Side-chain substitutions in a nanobody directed at a DUF1330 protein

The target was a DUF1330 domain-containing protein from Chloroflexota, possibly a single domain of it: MSSLYELKYDELLAEFDRYVIEHPEFVSQVPDGALIVLVDNNDPEFSRHSLDISRRYHLHDDTPDRPVVYVDVGELAPARSRLIRPRVVSAPIQLAHV

The starting nanobody (VHH), numbered sequentially rather than by an antibody scheme, was: QVKLEESGGGLVQAGRSLRLSCAASEHSQKIRLMGWFRQAPGKERESVAVILSDTGAASYADSVKGRFTISRDNAKKTLYLQMNSLKPEDTAVYYCAALVSFPVPFHSWGQGTQVTVSS

The predicted pose of the binder on its target:
């Protein structure tokens, strides 16, 4: 159960990083010292788990008024392979030693 | 926690170059993205350049494309901004920022380094 959460969260972080590269103004909109929490309104169990982790962090947080920014990931575009024209090849002669 | 310290600012003539550095302290947190931002007097802080730590993919504000280059030296844990063909409108305080992994807090900006470009 926690590994499924971690897998989804890691995938969403990768997509979030790609979004930030295309929209770098987002970083300047985040308050200094803020905790960024990804949530998914279409997946309440995932979102509840994210909120629970955020709450546990705040219980032991040495900063009492830390801002929290919630980012609803919304709907994802359909997944697509990033491979461009993969090819079947013979074993390259030099591959074994490089 | 990650601490960021900028350096390399100063007064330069238009058309000249500067190189800014941002040193990141030793840390256990994974930095996913780093960037340079700037704030001119009376204006909002704006993005200048950002770079993904894993891939090195970078994005630039339109006003600096072709003139500025962001880069990272993993061995020194240092972020750079090479600023060429400087213009008076580049005058600002330049800040370094880093985005780290959840659930660790997004670290605040560095203290900033002043860049002043005279005509």
């Amino acid at each position: 159960m926690s590994s499924l959460y971690e897998l989804k969260y890691d995938e969403l972080l990768a997509e979030f990083d790609r979004y930030v590269i295309e929209h770098p103004e987002f970083v300047s909109q985040v308050p200094d010292g803020a905790l960024i929490v990804l949530v998914d309104n279409n997946d309440p169990e995932f979102s509840r788990h994210s909120l629970d982790i955020s709450r546990r962090y705040h219980l032991h947080d040495d900063t009492p008024d830390r801002p929290v920014v919630y980012v609803d990931v919304g709907e994802l575009a359909p997944a697509r392979s990033r491979l461009i024209r993969p090819r079947v090849v013979s074993a390259p002669i030099q591959l074994a030693h490089v | 926690q990650v601490k960021l310290e900028e350096s390399g600012g100063g007064l330069v003539q238009a058309g000249r170059s500067l190189r800014l550095s941002c040193a990141a302290s030793e840390h256990s947190q994974k930095i996913r993205l780093m960037g340079w931002f700037r704030q001119a007097p009376g204006k909002e802080r704006e993005s200048v350049a950002v770079i993904l730590s894993d891939t090195g993919a970078a994005s630039y504000a339109d006003s600096v494309k072709g003139r500025f280059t962001i880069s990272r030296d993993n061995a020194k844990k240092t972020l750079y901004l090479q600023m060429n063909s400087l213009k008076p409108e580049d005058t600002a305080v330049y800040y370094c920022a880093a985005l780290v992994s959840f659930p660790v807090p997004f670290h605040s900006w560095g203290q900033g380094t002043q860049v002043t470009v005279s005509s």

The site comprised a helical stretch of the target, from Y9 to S28, the following loop and strand, and a second helix bearing I53. The binder's R32 formed a salt bridge with target D17, while its L33, V50, L52 and S59 gathered around target V20 and I21. Framework residues F37, S47 and W109 covered target P24, V27, S28 and D32, and CDR3 reached target F16 and I53. All structures and binding outcomes here came from computation, and none from measurement. Each candidate was built on, and compared with, the best design so far, called the incumbent.

The first candidate changed I to L at position 51 in CDR2 and L to P at position 99 in CDR3. I51 had grazed target I21, and L99 had packed against target F16. The predicted effect was negative, and no reliable binding pose emerged. Proline may have distorted the base of CDR3, although this pair alone could not assign the cause.

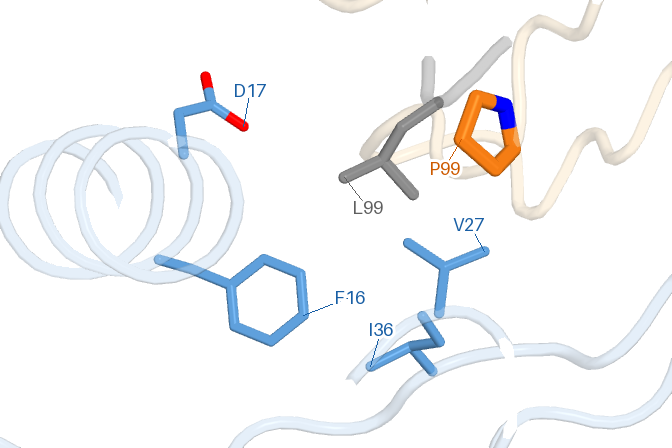
L to P at position 99 near target F16, D17, V27 and I36, with the old side chain gray, the new one orange and target residues blue. Each close-up shows one of several predicted models, with close polar atoms joined by dashes; the text counts only contacts that most of the models share.

Next, L to S at position 99 was combined with P to G at position 105, giving up the leucine on target F16 and a proline that brushed target A34 and L35. Predicted affinity was essentially unchanged, and the incumbent stayed. S99 made no lasting contact, and G105 only skimmed target A34 and I36. The pose shifted, trading contacts with target V20, P24 and V27 for others with Y9, D17 and L35, which may have balanced out.

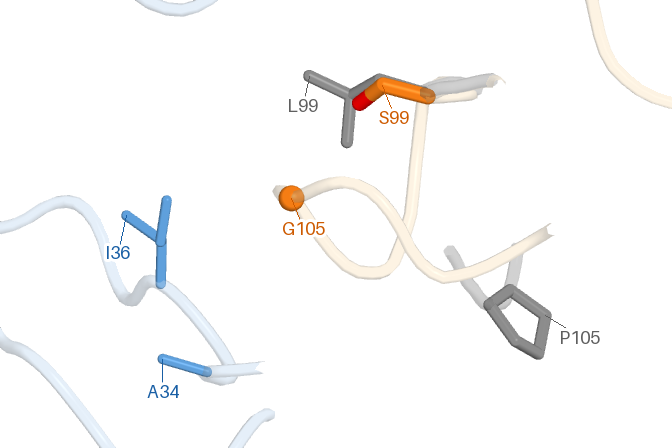
P to G at position 105 and L to S at position 99 near target A34 and I36, with the old binder laid onto the new pose.

S101 in CDR3, which had no persistent contact with the target, was changed to H. This was computed to be neutral and was not retained. The histidine just reached target D10 and L13, probably too lightly to matter.

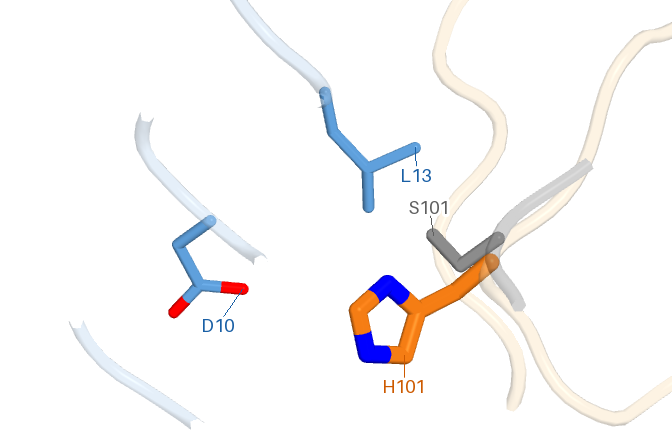
S to H at position 101, with target D10 and L13.

L to W at position 99 placed a large aromatic where leucine had met target F16. The candidate was predicted to bind worse and could not be placed with confidence. Since serine had been tolerated here, albeit alongside another substitution, excess bulk seemed a likelier cause than the loss of leucine.

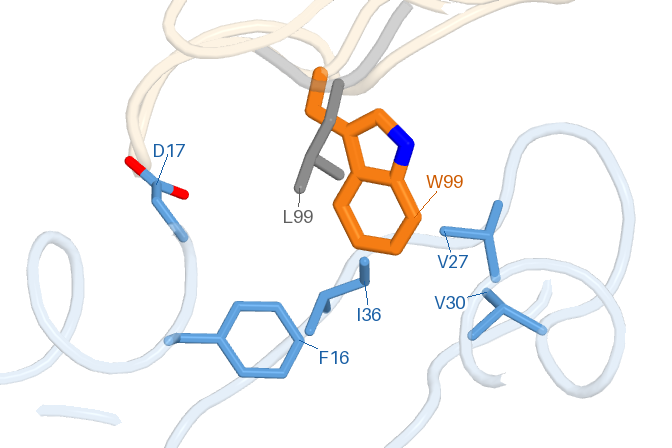
L to W at position 99, with target F16, D17, V27 and I36.

R to M at position 32 in CDR1 was paired with S to L at position 59 in CDR2. R32 had lain against target L13 and formed the salt bridge with D17; S59 had touched target I21 and hydrogen-bonded to its backbone. The pair was expected to reduce affinity and yielded no dependable pose. Each substitution removed a polar interaction, so either could have been responsible.

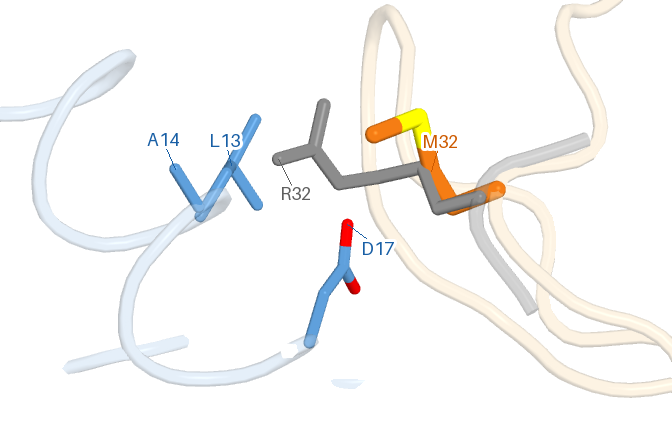
R to M at position 32, with target L13, A14 and D17.

S to M at position 59, made alone, replaced the serine bonded to the target's I21 backbone. It was computed to be unfavorable, leaving the binding mode unresolved. Methionine has no side-chain donor for a backbone carbonyl, which plausibly explained the loss.

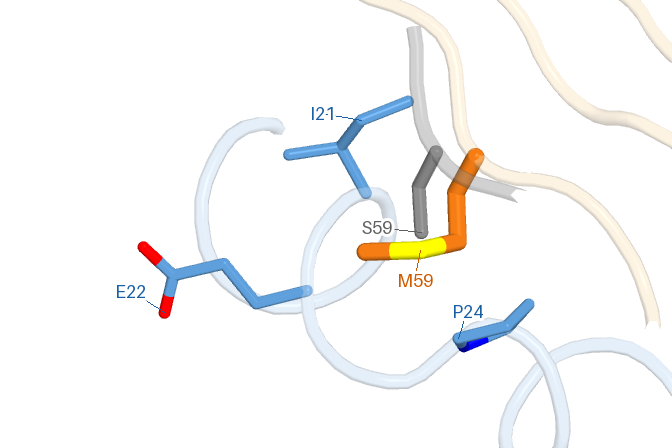
S to M at position 59, with target I21, E22 and P24.

The same serine, beside target I21, was then changed to L on its own. The predicted effect was negative, again without a credible pose. Leucine thus sufficed to account for the earlier result with methionine at position 32, and the value of R32 remained unresolved.

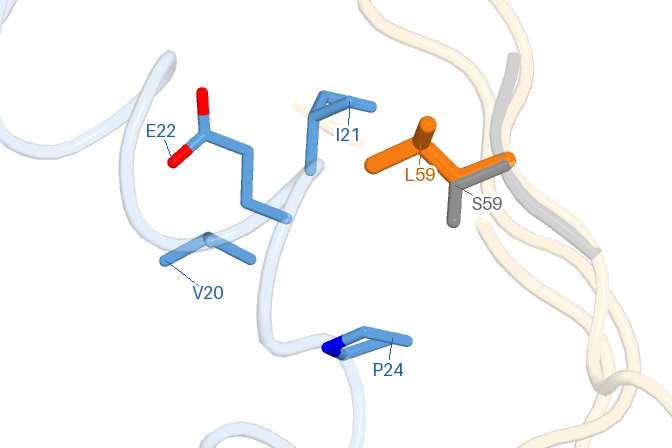
S to L at position 59 near target V20, I21, E22 and P24, with the variant laid onto the earlier pose.

Another candidate joined S to I at position 59 with F to Y at position 106 in CDR3. The serine had bonded to target I21, and the phenylalanine had rested lightly along target G33 to I36. Binding was predicted to be worse, with no settled pose. Isoleucine fitted the pattern of nonpolar residues faring poorly at 59, so little could be inferred about the tyrosine.

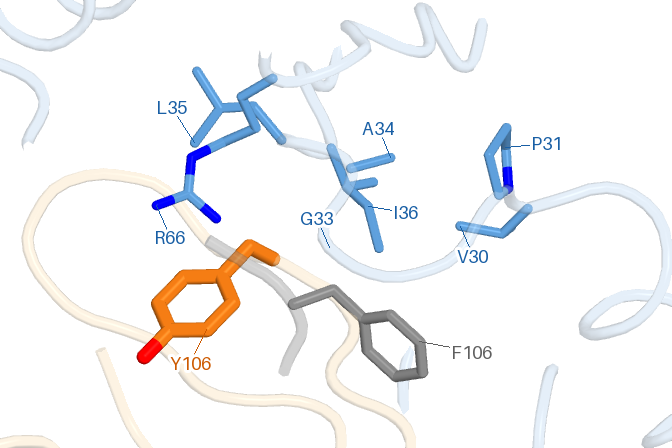
F to Y at position 106, with the target segment G33 to I36 and nearby R66.

F to L at position 102 and F to W at position 106 altered a side chain with no stable target contact and the one skimming target G33 to I36. Together they were expected to reduce affinity, and the complex became uncertain. Tryptophan may have crowded the strand, or F102 may have supported the loop's shape.

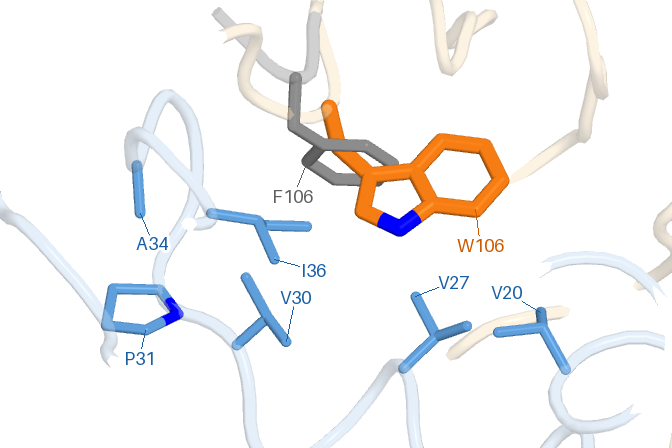
F to W at position 106, with target V30, P31, A34 and I36.

A to I at position 57 came with S to V at position 108. The binder's A57 had only grazed target I21, and S108 had no regular partner. Computed affinity hardly moved, and neither substitution was kept. I57 remained at the margin of target I21 and V108 found no lasting contact, suggesting that the added hydrophobic surface went unused.

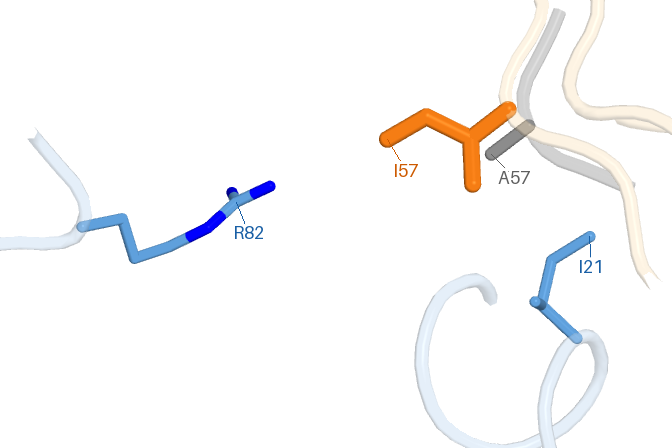
A to I at position 57, with target I21 and R82.

H to S at position 107 replaced a CDR3 histidine that had no steady hold on the target. The predicted effect was positive, and this candidate became the incumbent. S107 packed against target V30 and hydrogen-bonded to the backbone of P31, G33 and A34, with main-chain pairing to the latter two. The binder's W109 exchanged its earlier bond to target D32 for backbone-mediated bonds with V30 and D32. Binder V104 met target L35, while P103 left target I53. The small serine probably let the two backbones approach closely enough to pair.

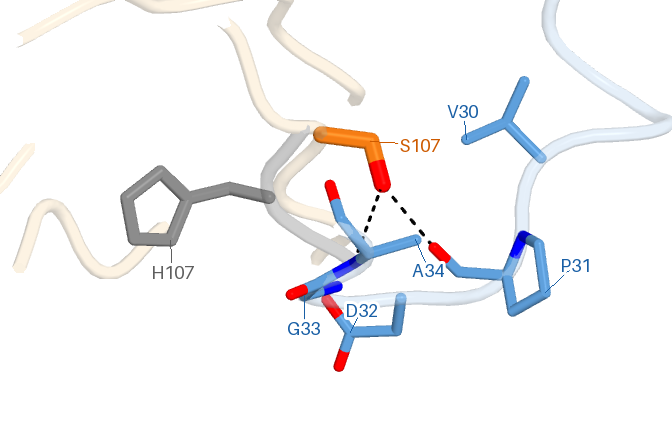
H to S at position 107 near target V30 to A34, with the old binder laid onto the new pose.

On this background, L to D at position 33 in CDR1 was combined with I to L at position 51. L33 had packed against target V20, and I51 had brushed target I21. The candidate was predicted to bind far worse and lacked a trustworthy pose. Burying a carboxylate against valine, near the acidic target D17, was the likely penalty.

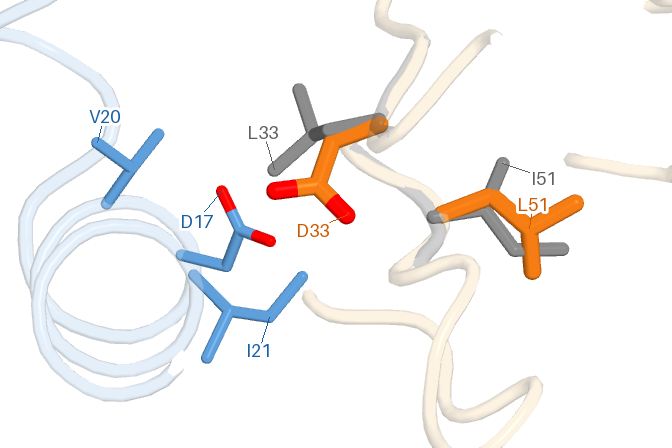
L to D at position 33 and I to L at position 51 near target D17, V20 and I21, with the variant laid onto the earlier pose.

L to K at position 33 and L to V at position 52 changed the leucines lying on target V20 and on target D17 and I21, respectively. The pair was computed to be strongly unfavorable, with no convincing pose. Both charges had now fared badly at 33, consistent with a need for a nonpolar residue, though shortening L52 may also have cost packing.

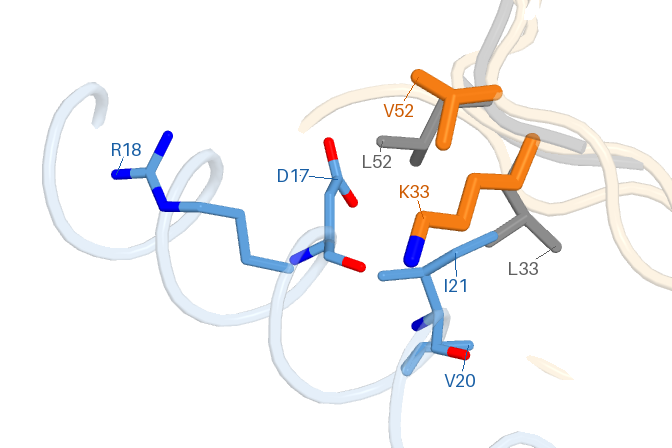
L to K at position 33 and L to V at position 52 near target D17, V20 and I21, with the variant laid onto the earlier pose.

P to W at position 103 accompanied V to T at position 104. Both original residues had touched target Y57, and V104 also L35. This was expected to reduce affinity, and no pose could be relied upon. Losing the proline's rigidity, adding bulk or placing a hydroxyl on a hydrophobic patch could each have contributed.

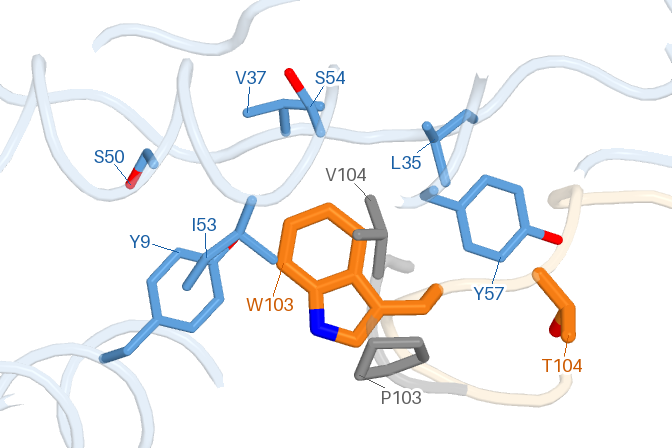
P to W at position 103 and V to T at position 104, with target L35, I53 and Y57.

L to F at position 33 was tried with F to Q at position 106; the old residues had packed against target V20 and L35, respectively. The predicted effect was strongly positive, and both passed into a new incumbent. F33 spanned target F16, V20 and V27, while Q106 lay against target G33 and L35. The binder's L99 gained contacts with target F16 and I36, and its P105 with target Y9. The ring at 33 may have filled the hydrophobic surface better, and glutamine may have suited the strand's edge, but their contributions were not separated.

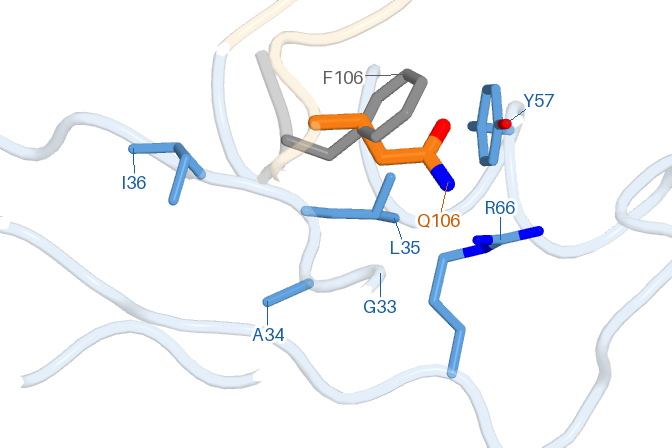
F to Q at position 106, with target G33 to I36, Y57 and R66.

P to F at position 103 and V to Y at position 104 put aromatics where the binder had met target Y57 and L35. The result was computed to be unfavorable. Y104 hydrogen-bonded to target Y5 and packed against Y9, L35, V37, I53 and S54, whereas F103 merely skimmed I53 and Y57. Meanwhile, binder F33 and L99 lost target F16, and R32 lost its packing on target D17. The larger tip of CDR3 apparently gained local contacts at the expense of the central ones.

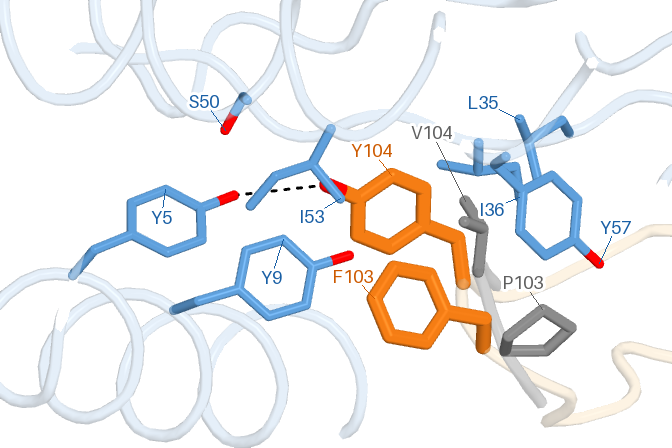
V to Y at position 104 and P to F at position 103, with target Y5, Y9, L35, I53 and Y57.

S to N at position 59 was paired with P to L at position 105. S59 had bonded to the target's I21 backbone; P105 had touched target Y9 and L13 and paired by its main chain with I36. The candidate was expected to enhance affinity and replaced the incumbent. N59 preserved the bond to I21, as a polar donor could. L105 kept the main-chain pairing and packed against target L13, F16 and I36. Binder F33 left target F16, and L99 moved from target F16 and I36 to V20 and V27. Better filling between helix and strand was a plausible explanation, though neither substitution was tested alone.

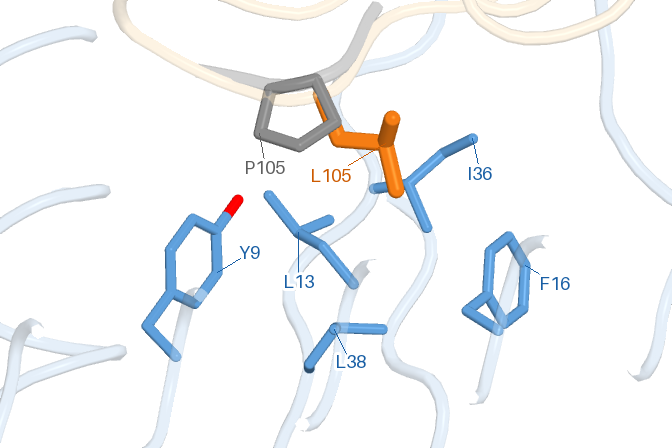
P to L at position 105, with target Y9, L13, F16, I36 and L38.

L to W at position 99 then returned, with S to P at position 107. L99 had packed against target V20 and V27, and S107 had bonded to the backbone of target P31, G33 and A34. Predicted binding was far worse. W99 reached target F16, V27, V30 and I36, and binder R45 formed a salt bridge with target D32. However, P107 only grazed the loop, and binder W109 lost its bonds to target V30 and D32. Proline, lacking both a hydroxyl and a backbone NH, probably dismantled this network, with the tryptophan's bulk perhaps adding to the cost.

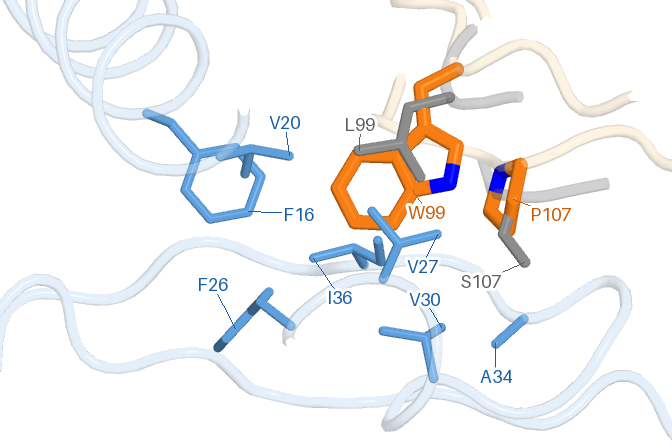
S to P at position 107 and L to W at position 99, with target F16, V27, V30, A34 and I36.

I to L at position 51 was also examined alone, at a residue that brushed target I21. The predicted effect was negligible, and the incumbent stood. Leucine made the same marginal contact. Although the background differed, this suggested that P99 and D33 had caused the losses in the earlier pairs containing L51.

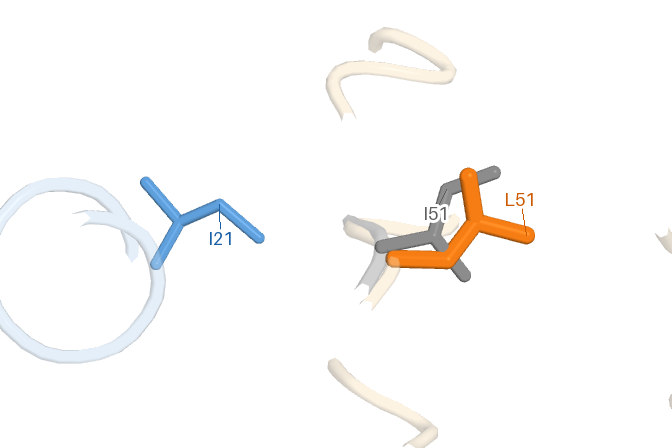
I to L at position 51, with target I21.

The best design carried F33, N59, L105, Q106 and S107, had a confidently modelled interface, and was predicted to bind far better than the starting nanobody: QVKLEESGGGLVQAGRSLRLSCAASEHSQKIRFMGWFRQAPGKERESVAVILSDTGAANYADSVKGRFTISRDNAKKTLYLQMNSLKPEDTAVYYCAALVSFPVLQSSWGQGTQVTVSS

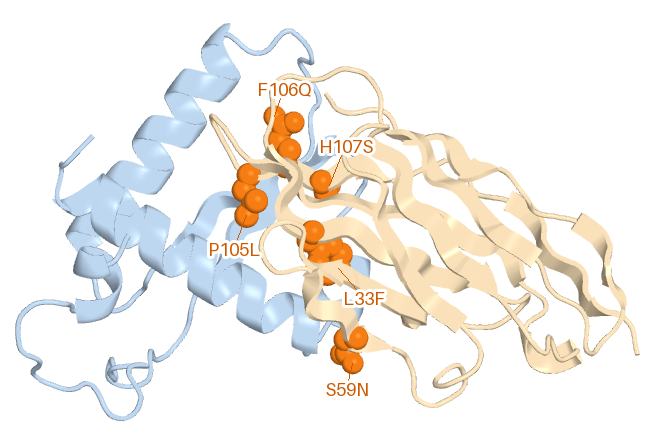
The final complex, with the target pale blue, the binder pale orange and side chains that differ from the start as orange spheres.

For this target, the predictions favored hydrophobic packing on the helical face together with backbone hydrogen bonds along the adjoining loop and strand. Binder F33, L99 and L105 together covered target L13, F16, V20, V27 and I36, while binder V50 and L52 lay on target I21, and F37 and S47 on target P24. The clearest isolated gain came from a small polar residue at binder position 107, bonded to the target's P31 to A34 segment and flanked by Q106 and W109. Position 59 favored serine or asparagine, able to bond to the target's I21 backbone. The salt bridge from binder R32 to target D17 persisted, although its worth was never isolated.

The predictions disfavored nonpolar residues at binder position 59 and tryptophan at 99. On the evidence of paired substitutions, they also argued against charge at 33, proline at 99 or 107, and aromatic bulk at the CDR3 tip, where compact P103 and V104 met target Y57. The substitutions tried at binder positions 51, 57, 101 and 108 offered no predicted gain.